# Designing an antibody Fv against a Eubacteriales phage protein

The target was a phage protein from Eubacteriales: MEIMQVHQMITECWQLYKEYYSKELTDSEFEQVYQKASILAEKYENHSFATAMICAVVNELGEIGKRKRQREGGEDI

The starting Fv, numbered sequentially along each chain, was: VH: QVQLQESGPGLVKPSETLSLTCAVSGYNISIGLYWGWIRQPPGKGLEWIGSIYFSGKTYYNPSLKSRVTISVDTSKNQFSLKLSSVTAADTAVYYCAGGFEYWLLFRNWGQGTLVTVSS VL: QSVLTQPPSVSAAPGQKVTISCSGSSSNIGSYDVSWYQQLPGTAPKLLIYDNNRRPSGIPDRFSGSKSGTSATLGITGLQTGDEADYYCGTLDKSGAYVFGGGTKLEIK

Structure prediction before any mutation:
Amino acid sequence: MEIMQVHQMITECWQLYKEYYSKELTDSEFEQVYQKASILAEKYENHSFATAMICAVVNELGEIGKRKRQREGGEDI
Amino acid sequence: QVQLQESGPGLVKPSETLSLTCAVSGYNISIGLYWGWIRQPPGKGLEWIGSIYFSGKTYYNPSLKSRVTISVDTSKNQFSLKLSSVTAADTAVYYCAGGFEYWLLFRNWGQGTLVTVSS
Amino acid sequence: QSVLTQPPSVSAAPGQKVTISCSGSSSNIGSYDVSWYQQLPGTAPKLLIYDNNRRPSGIPDRFSGSKSGTSATLGITGLQTGDEADYYCGTLDKSGAYVFGGGTKLEIK
């Protein structure tokens, strides 16, 4: 990938993260995230760097939701 | 809408290799994080065969691991199972299934395909 | 052999409640979140509970899950004849394997 394509891909990964960051994601919302992630991966022809970046974002979005549920529903201090 | 569909021969001879393919639609398998094969002998419970992680790391059921290969073909949006040296004990319904690696579970299942090992 | 132990069967009348136990070890249920799968007769398994106690969209709230130590429990209230199925617990094991329970047949009388 050319450096400007890399910059665009990372920007799109940021936009995906930003769109879902503030939400506690349901299983249906994760399905939406994965569908958007799939479109993005196909845009970059499954380039290995693009798929790695996209997967990292999707995994972090899951982690955020788990932390929010634990803080709101748990016994933590 | 994510869908998984098993395909392959329904009859396999003893000592041969069982080969199945799972076609995935509605989802790009290159970012699918956790895919697996599960089988169910007639009238019996679920047996996990193996899984493949987004990293390409595979894990196999220890009772089968010398005979199992799971692989991904991203160009076809498919993943596959090969089970070598089959016997009648390998007769089962075979399911492909997948989900988000974050939860490490099988959220989406194929409908299953019966594979009979018989002479 | 299943790594996770479930009762082979449970039974109850319509409208009643049941629980289905799933017993494992520190290497699986003690370390990882538990899922439950429902298998209606002649169909593929379906995810019923994930993250120990959460329901996927479309699963009614009369299905519940819990986990304590190395054991997990599926609870079903307001039993309906359509709940007659096999139920499996599942989770990851520290070995990297995925493990299922032996399954529990729920009979509605």

All structures and changes in binding described here were computational predictions, and none was checked by experiment.

## The VH loops

The first mutant combined VH I31Y in CDR-H1 with VH F100M in CDR-H3. The starting design, which served as the first incumbent, could not be placed reliably on the target, so neither old residue had known partners. The mutant scored below it and was dropped. Its placement was equally uncertain, leaving no structural explanation.

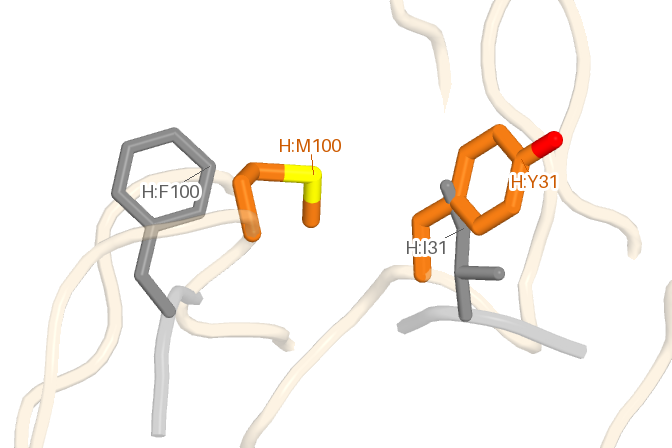
VH I31Y and F100M, with the old binder laid onto the new pose and no target residue near enough to draw; close-ups show old side chains in gray, new ones in orange and target residues in blue. These views use one predicted model apiece and draw its polar contacts as dashes; the discussion ignores those that don't recur across predictions.

VH R107I exchanged a positive charge in CDR-H3, again without known partners, for a branched hydrocarbon. This mutant scored below the incumbent, so arginine stayed. With the binding mode still unresolved, the loss could not be traced to any contact.

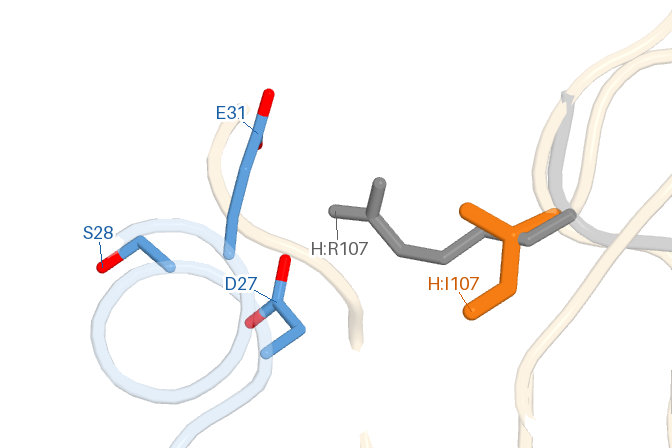
VH R107I, with target D27, S28 and E31.

Next, VH Y102Q replaced a CDR-H3 aromatic ring, whose contacts were also unknown, with a flexible amide. It scored above the starting design and became the incumbent. A credible pose now emerged, in which VH Q102 lay against target F30 and G62 and hydrogen-bonded to target Y34 and N59. Glutamine can both donate and accept hydrogen bonds, and it probably fitted between these target helices more easily than tyrosine.

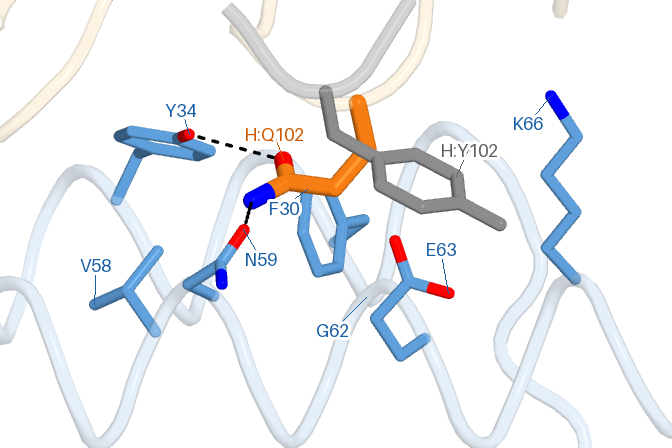
VH Y102Q, with target residues including F30, Y34, N59 and G62.

One mutant carried VH G32N, F54Y and L105A. In CDR-H1, G32 had made a backbone hydrogen bond to target Y34; in CDR-H2, F54 had rested on target C55; and L105 in CDR-H3 had no lasting partner. The trio scored above the incumbent and was carried forward. VH N32 kept the backbone bond, added one to the backbone of target C55, and nestled against C55 and V58. VH Y54 still met target C55, and VH A105 stayed clear. Filling the space beside glycine was a plausible benefit, although no edit was tested alone.

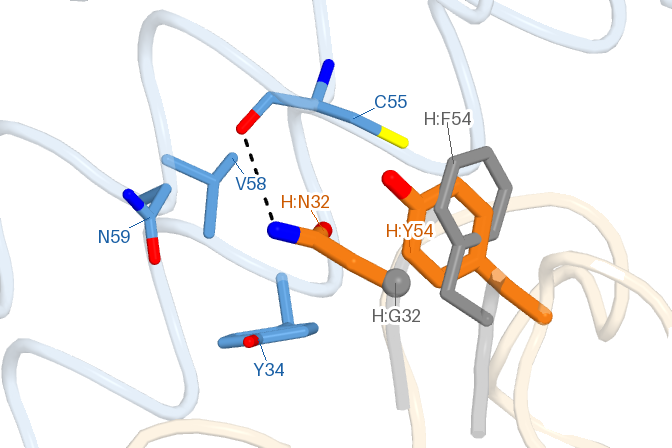
VH G32N and F54Y, with target Y34, C55, V58 and N59.

## CDR-L2 and the flanks of CDR-H3

VH S30Q was paired with VL R54Y in CDR-L2. The serine had hydrogen-bonded to target N46, in a loop, while the arginine had formed a salt bridge with target E24 but sat close to the like charge of target R69. Scoring above the incumbent, this mutant took its place. VH Q30 leaned on target N46, and VL Y54 lay against target R69, hydrogen-bonding to its backbone and to target E72. Trading repulsion for close contact may have outweighed the lost salt bridge, though the VH edit could also have contributed.

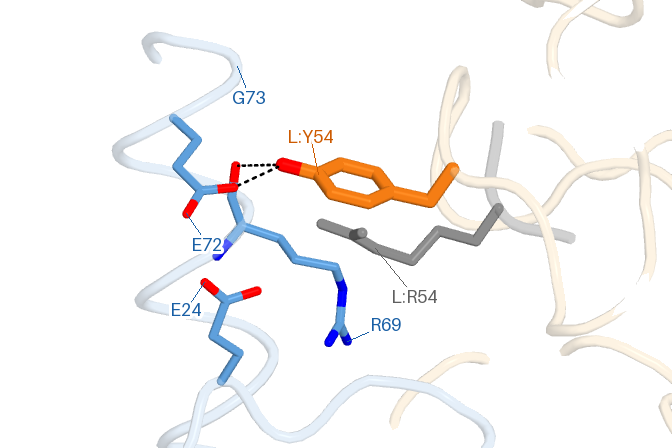
VL R54Y, with target E24, R69, E72 and G73.

VH F100Q made a polar residue of the CDR-H3 ring that had covered target D27, F30, E31 and Y34. The mutant scored far below the incumbent and was discarded. Glutamine reached only Y34, and the salt bridge from VH R107 to target E31 disappeared. Because this was a lone edit, it gave good evidence that the site favored a broad nonpolar face over an amide.

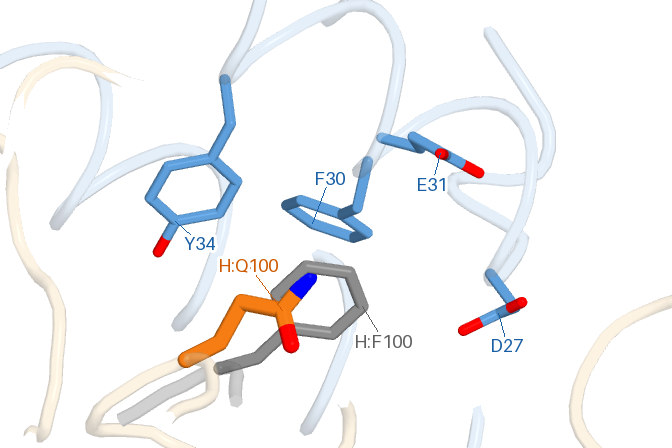
VH F100Q, with target D27, F30, E31 and Y34.

The same ring, spanning the same patch, was changed by VH F100L, alongside VH G26S at a CDR-H1 glycine that had only grazed target Q35. The pair scored below the incumbent and was not kept. VH S26 made a backbone hydrogen bond to target Q35, while VH L100 held target F30 and Y34 but lost D27 and E31. The milder penalty than with glutamine suggested that a nonpolar chain could partly replace the ring, with the caveat that the serine might have mattered.

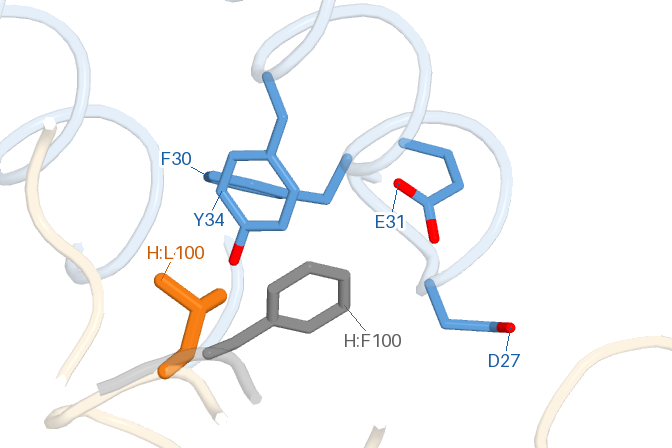
VH F100L, with target D27, F30, E31 and Y34.

VH N108K added a charge at a CDR-H3 position with no persistent contact, and VL D51Y removed one from CDR-L2 that had formed salt bridges with target K66 and R69. Together they scored below the incumbent, which stood. VH K108 gained a salt bridge to target E31, but VL Y51 merely rested against target R69. A carboxylate probably suited that positive patch better, and the new bridge may have been too little compensation.

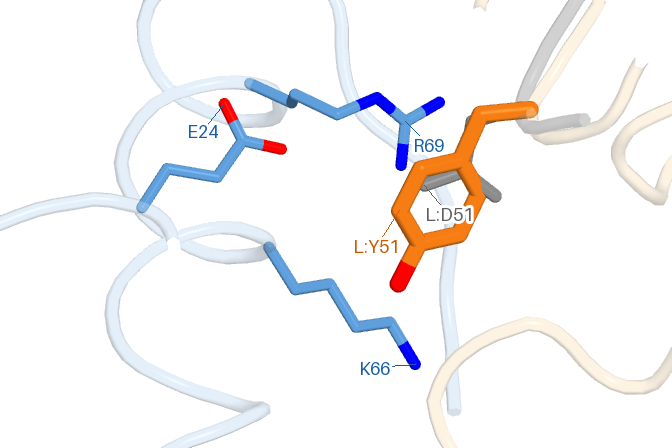
VL D51Y, with target E24, K66 and R69.

VH F100K put a charge in place of the ring over target D27, F30, E31 and Y34. It came with VL N52E, at a CDR-L2 position that had not engaged the target. This mutant scored far below the incumbent and was set aside. The lysine formed a salt bridge with target E31 and touched Y34, but gave up D27 and F30; the glutamate found no partner. As with glutamine, losing nonpolar coverage was the likely cost, although the VL edit could not be excluded.

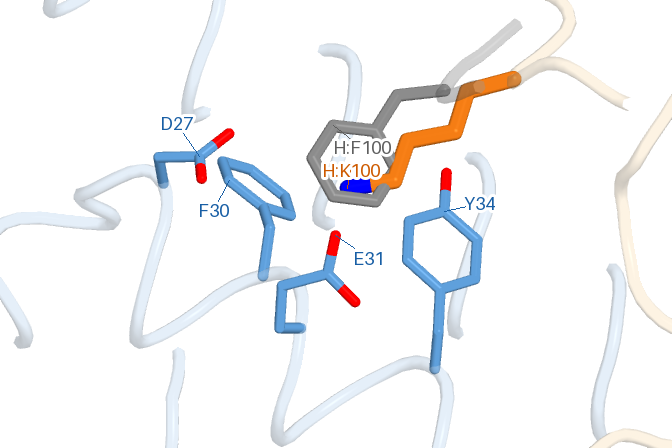
VH F100K, with target D27, F30, E31 and Y34.

## CDR-H1 and its neighbors

VH L33M unbranched a side chain that had leaned on target Y34. It scored above the incumbent, and methionine was adopted. The new residue met the same tyrosine, perhaps fitting its ring more comfortably. Nearby, VH G26, Y27 and N28 gained contacts with target Q35, S38 and E42, respectively, while VH I31 lost target Y34 and I54. The same gains had appeared in the previous mutant, so they did not explain the result by themselves.

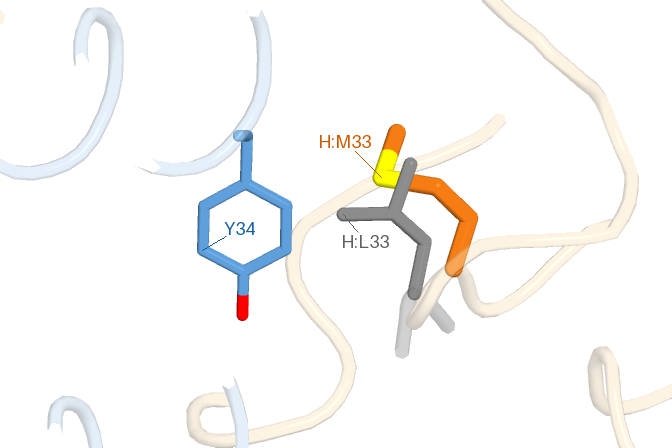
VH L33M, with target Y34.

VH N32L, VH Q102N and the reversion VL Y54R were then combined. VH N32 had sat against target Y34, C55 and V58, hydrogen-bonding to the C55 backbone and to N59. VH Q102 had bonded to target Y34, N59 and K66 and touched G62, and VL Y54 had lain along target R69. The combination scored far below the incumbent and was rejected. Leucine kept the nonpolar contacts without the hydrogen bonds, and the shorter asparagine no longer reached target N59 or G62. Arginine regained target E24 but again crowded the charge of R69. Any of these changes could have hurt.

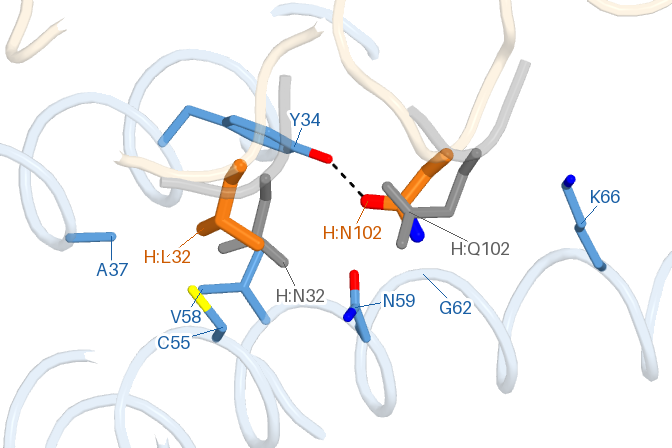
VH N32L and Q102N, with target residues including Y34, C55, V58, N59 and K66.

Another mutant grouped VH N28Y, Q30N and N32L. N28 had hydrogen-bonded to target S38, E42 and N46, Q30 to target N46, and N32 to target N59 and the C55 backbone. It scored far below the incumbent, and all three amides stayed as they were. The mutant could no longer be positioned with confidence. Disturbing so much of the polar network may have unseated CDR-H1, but there were no reliable contacts to show this.

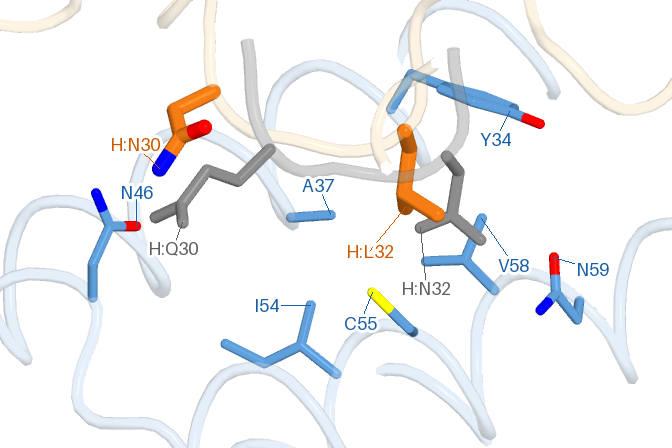
VH N32L and Q30N, with target residues including Y34, N46, C55 and N59.

VH I31L and N32F came with VL S57T. VH I31 had touched target A37, A41, T51 and C55, VH N32 had held its site at target Y34, C55, V58 and N59, and VL S57 had hydrogen-bonded to target D27. The result scored far below the incumbent and was abandoned. The pose shifted: phenylalanine spread onto target A37, A41 and I54, leucine met only S38 and A41, and VH N28 lost its hold on target S38. Threonine kept target D27 and added S28. The bulky ring may have displaced the loop while sacrificing the amide's hydrogen bonds.

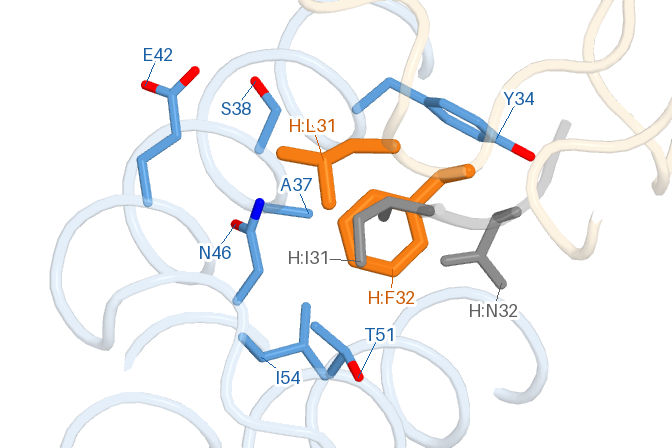
VH N32F and I31L, with target residues including Y34, A37, S38 and I54.

VH N28T and Q30S substituted small hydroxyl residues for two amides that had both bonded to target N46, with N28 also engaging target S38 and E42. The pair scored far below the incumbent and went no further. Threonine retained only S38, and serine just brushed target N46, T51 and C55. These side chains were probably too short to sustain the network, although their separate effects were unknown.

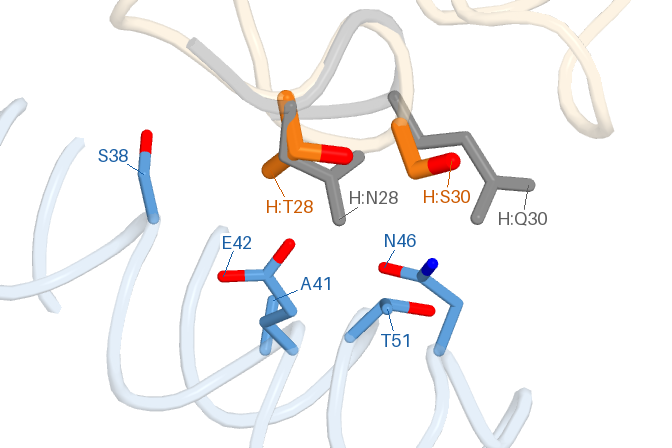
VH N28T and Q30S, with target S38, A41, E42, N46 and T51.

## Across CDR-L2, CDR-H1 and CDR-H3

VL R55S removed an arginine that had only skimmed target D27. The mutant scored about level with the incumbent, which was retained. Serine made similarly faint contact, suggesting that this position contributed little. Hydrogen bonds from VH N32 and Y54 to target N59 also vanished without an evident penalty.

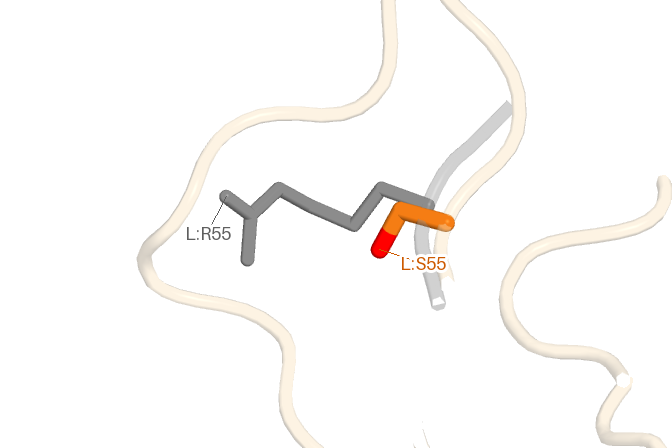
VL R55S, with no target residue near enough to draw.

VH N32P was joined with VL Y54R. The asparagine had bonded to target N59 and the C55 backbone, and the tyrosine had rested on target R69. This mutant scored far below the incumbent, so neither edit survived. Proline touched target C55, V58 and N59 and made a backbone bond to Y34, but had no amide side chain to offer C55. Arginine again paired with target E24 beside the like charge of R69. Lost hydrogen bonding, a constrained loop and repulsion were all plausible causes.

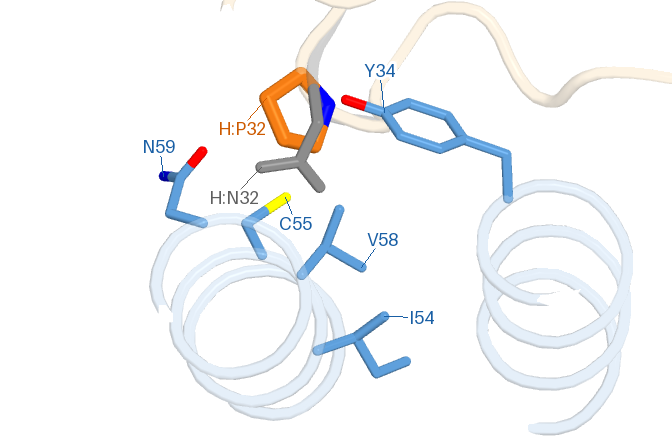
VH N32P, with target Y34, I54, C55, V58 and N59.

VH Y27W enlarged a CDR-H1 ring that had lain across target Y34, Q35 and S38. It scored below the incumbent, and tyrosine remained. Tryptophan met only Y34, while neighboring VH G26 and N28 lost their bonds to target Q35 and E42. The larger ring apparently fitted this stretch of helix less well.

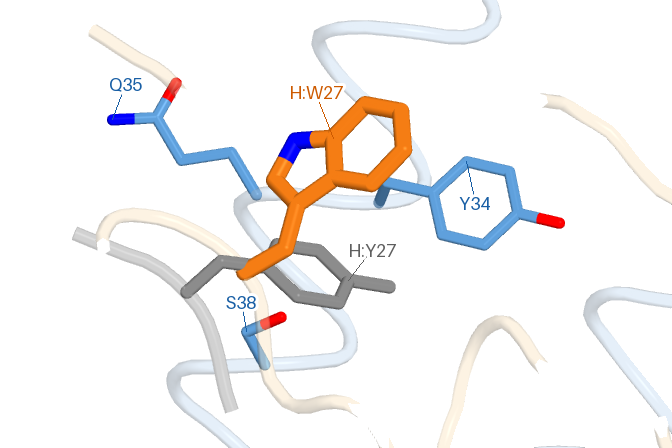
VH Y27W, with target Y34, Q35 and S38.

In CDR-H3, VH W103F shrank a ring that had contacted target F30 and R69, and VH L104P changed a neighbor with no stable partner. The mutant scored above the incumbent and replaced it. Phenylalanine kept target F30 and met K66 in place of R69, while proline stayed off the target. CDR-H1 also adjusted, with VH I31 gaining target Y34 and S38 and VH N28 losing its bond to E42. A better-fitting ring or a stiffer CDR-H3 could have helped, but the two edits were not separated.

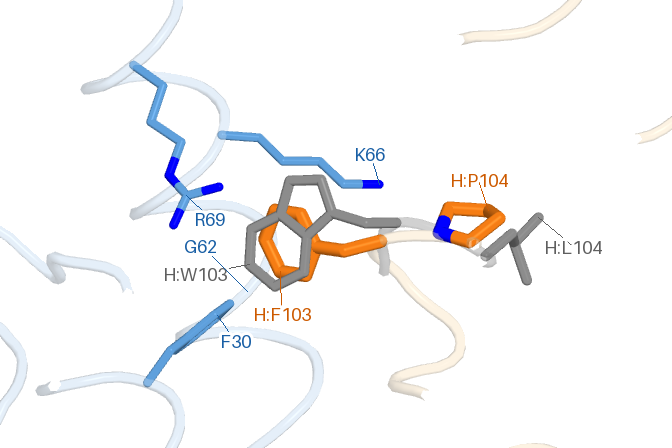
VH W103F and L104P, with target F30, G62, K66 and R69.

## The interface as a whole

That mutant was the best overall, scoring far above the start with a confidently predicted interface. It carried VH S30Q, G32N, L33M, F54Y, Y102Q, W103F, L104P and L105A, plus VL R54Y.

Its sequence was: VH: QVQLQESGPGLVKPSETLSLTCAVSGYNIQINMYWGWIRQPPGKGLEWIGSIYYSGKTYYNPSLKSRVTISVDTSKNQFSLKLSSVTAADTAVYYCAGGFEQFPAFRNWGQGTLVTVSS VL: QSVLTQPPSVSAAPGQKVTISCSGSSSNIGSYDVSWYQQLPGTAPKLLIYDNNYRPSGIPDRFSGSKSGTSATLGITGLQTGDEADYYCGTLDKSGAYVFGGGTKLEIK

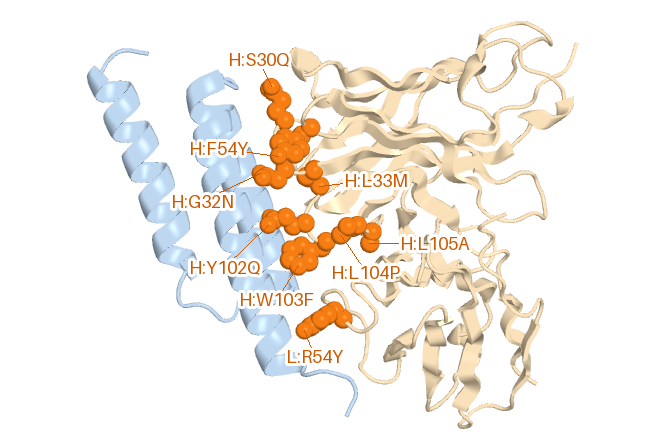
The final complex, with the target in pale blue, the binder in pale orange and side chains that differ from the start as orange spheres.

The predictions favored nonpolar coverage of target F30 and Y34, supplied by phenylalanine at VH 100 and 103, tyrosine at VH 27 and methionine at VH 33. Around this patch they favored amides with the reach to hydrogen-bond: VH Q102 toward target N59 and E63, VH N32 toward the backbone of target C55, and VH N28 and Q30 toward target N46. Support for the CDR-H1 amides came only from combined edits.

At the charged edges, the models favored VH R107 against target D27 and E31, a carboxylate at VL 51 near target K66 and R69, and a neutral ring at VL 54. The VL framework residue Y50 also hydrogen-bonded to target D27 and R69.

The predictions argued against a polar or charged residue at VH 100, tryptophan at VH 27, shorter side chains at VH 28 and 30, nonpolar replacements at VH 32, and arginine at VL 54 beside target R69. A new salt bridge was no guarantee of better predicted binding when it came at the expense of these contacts.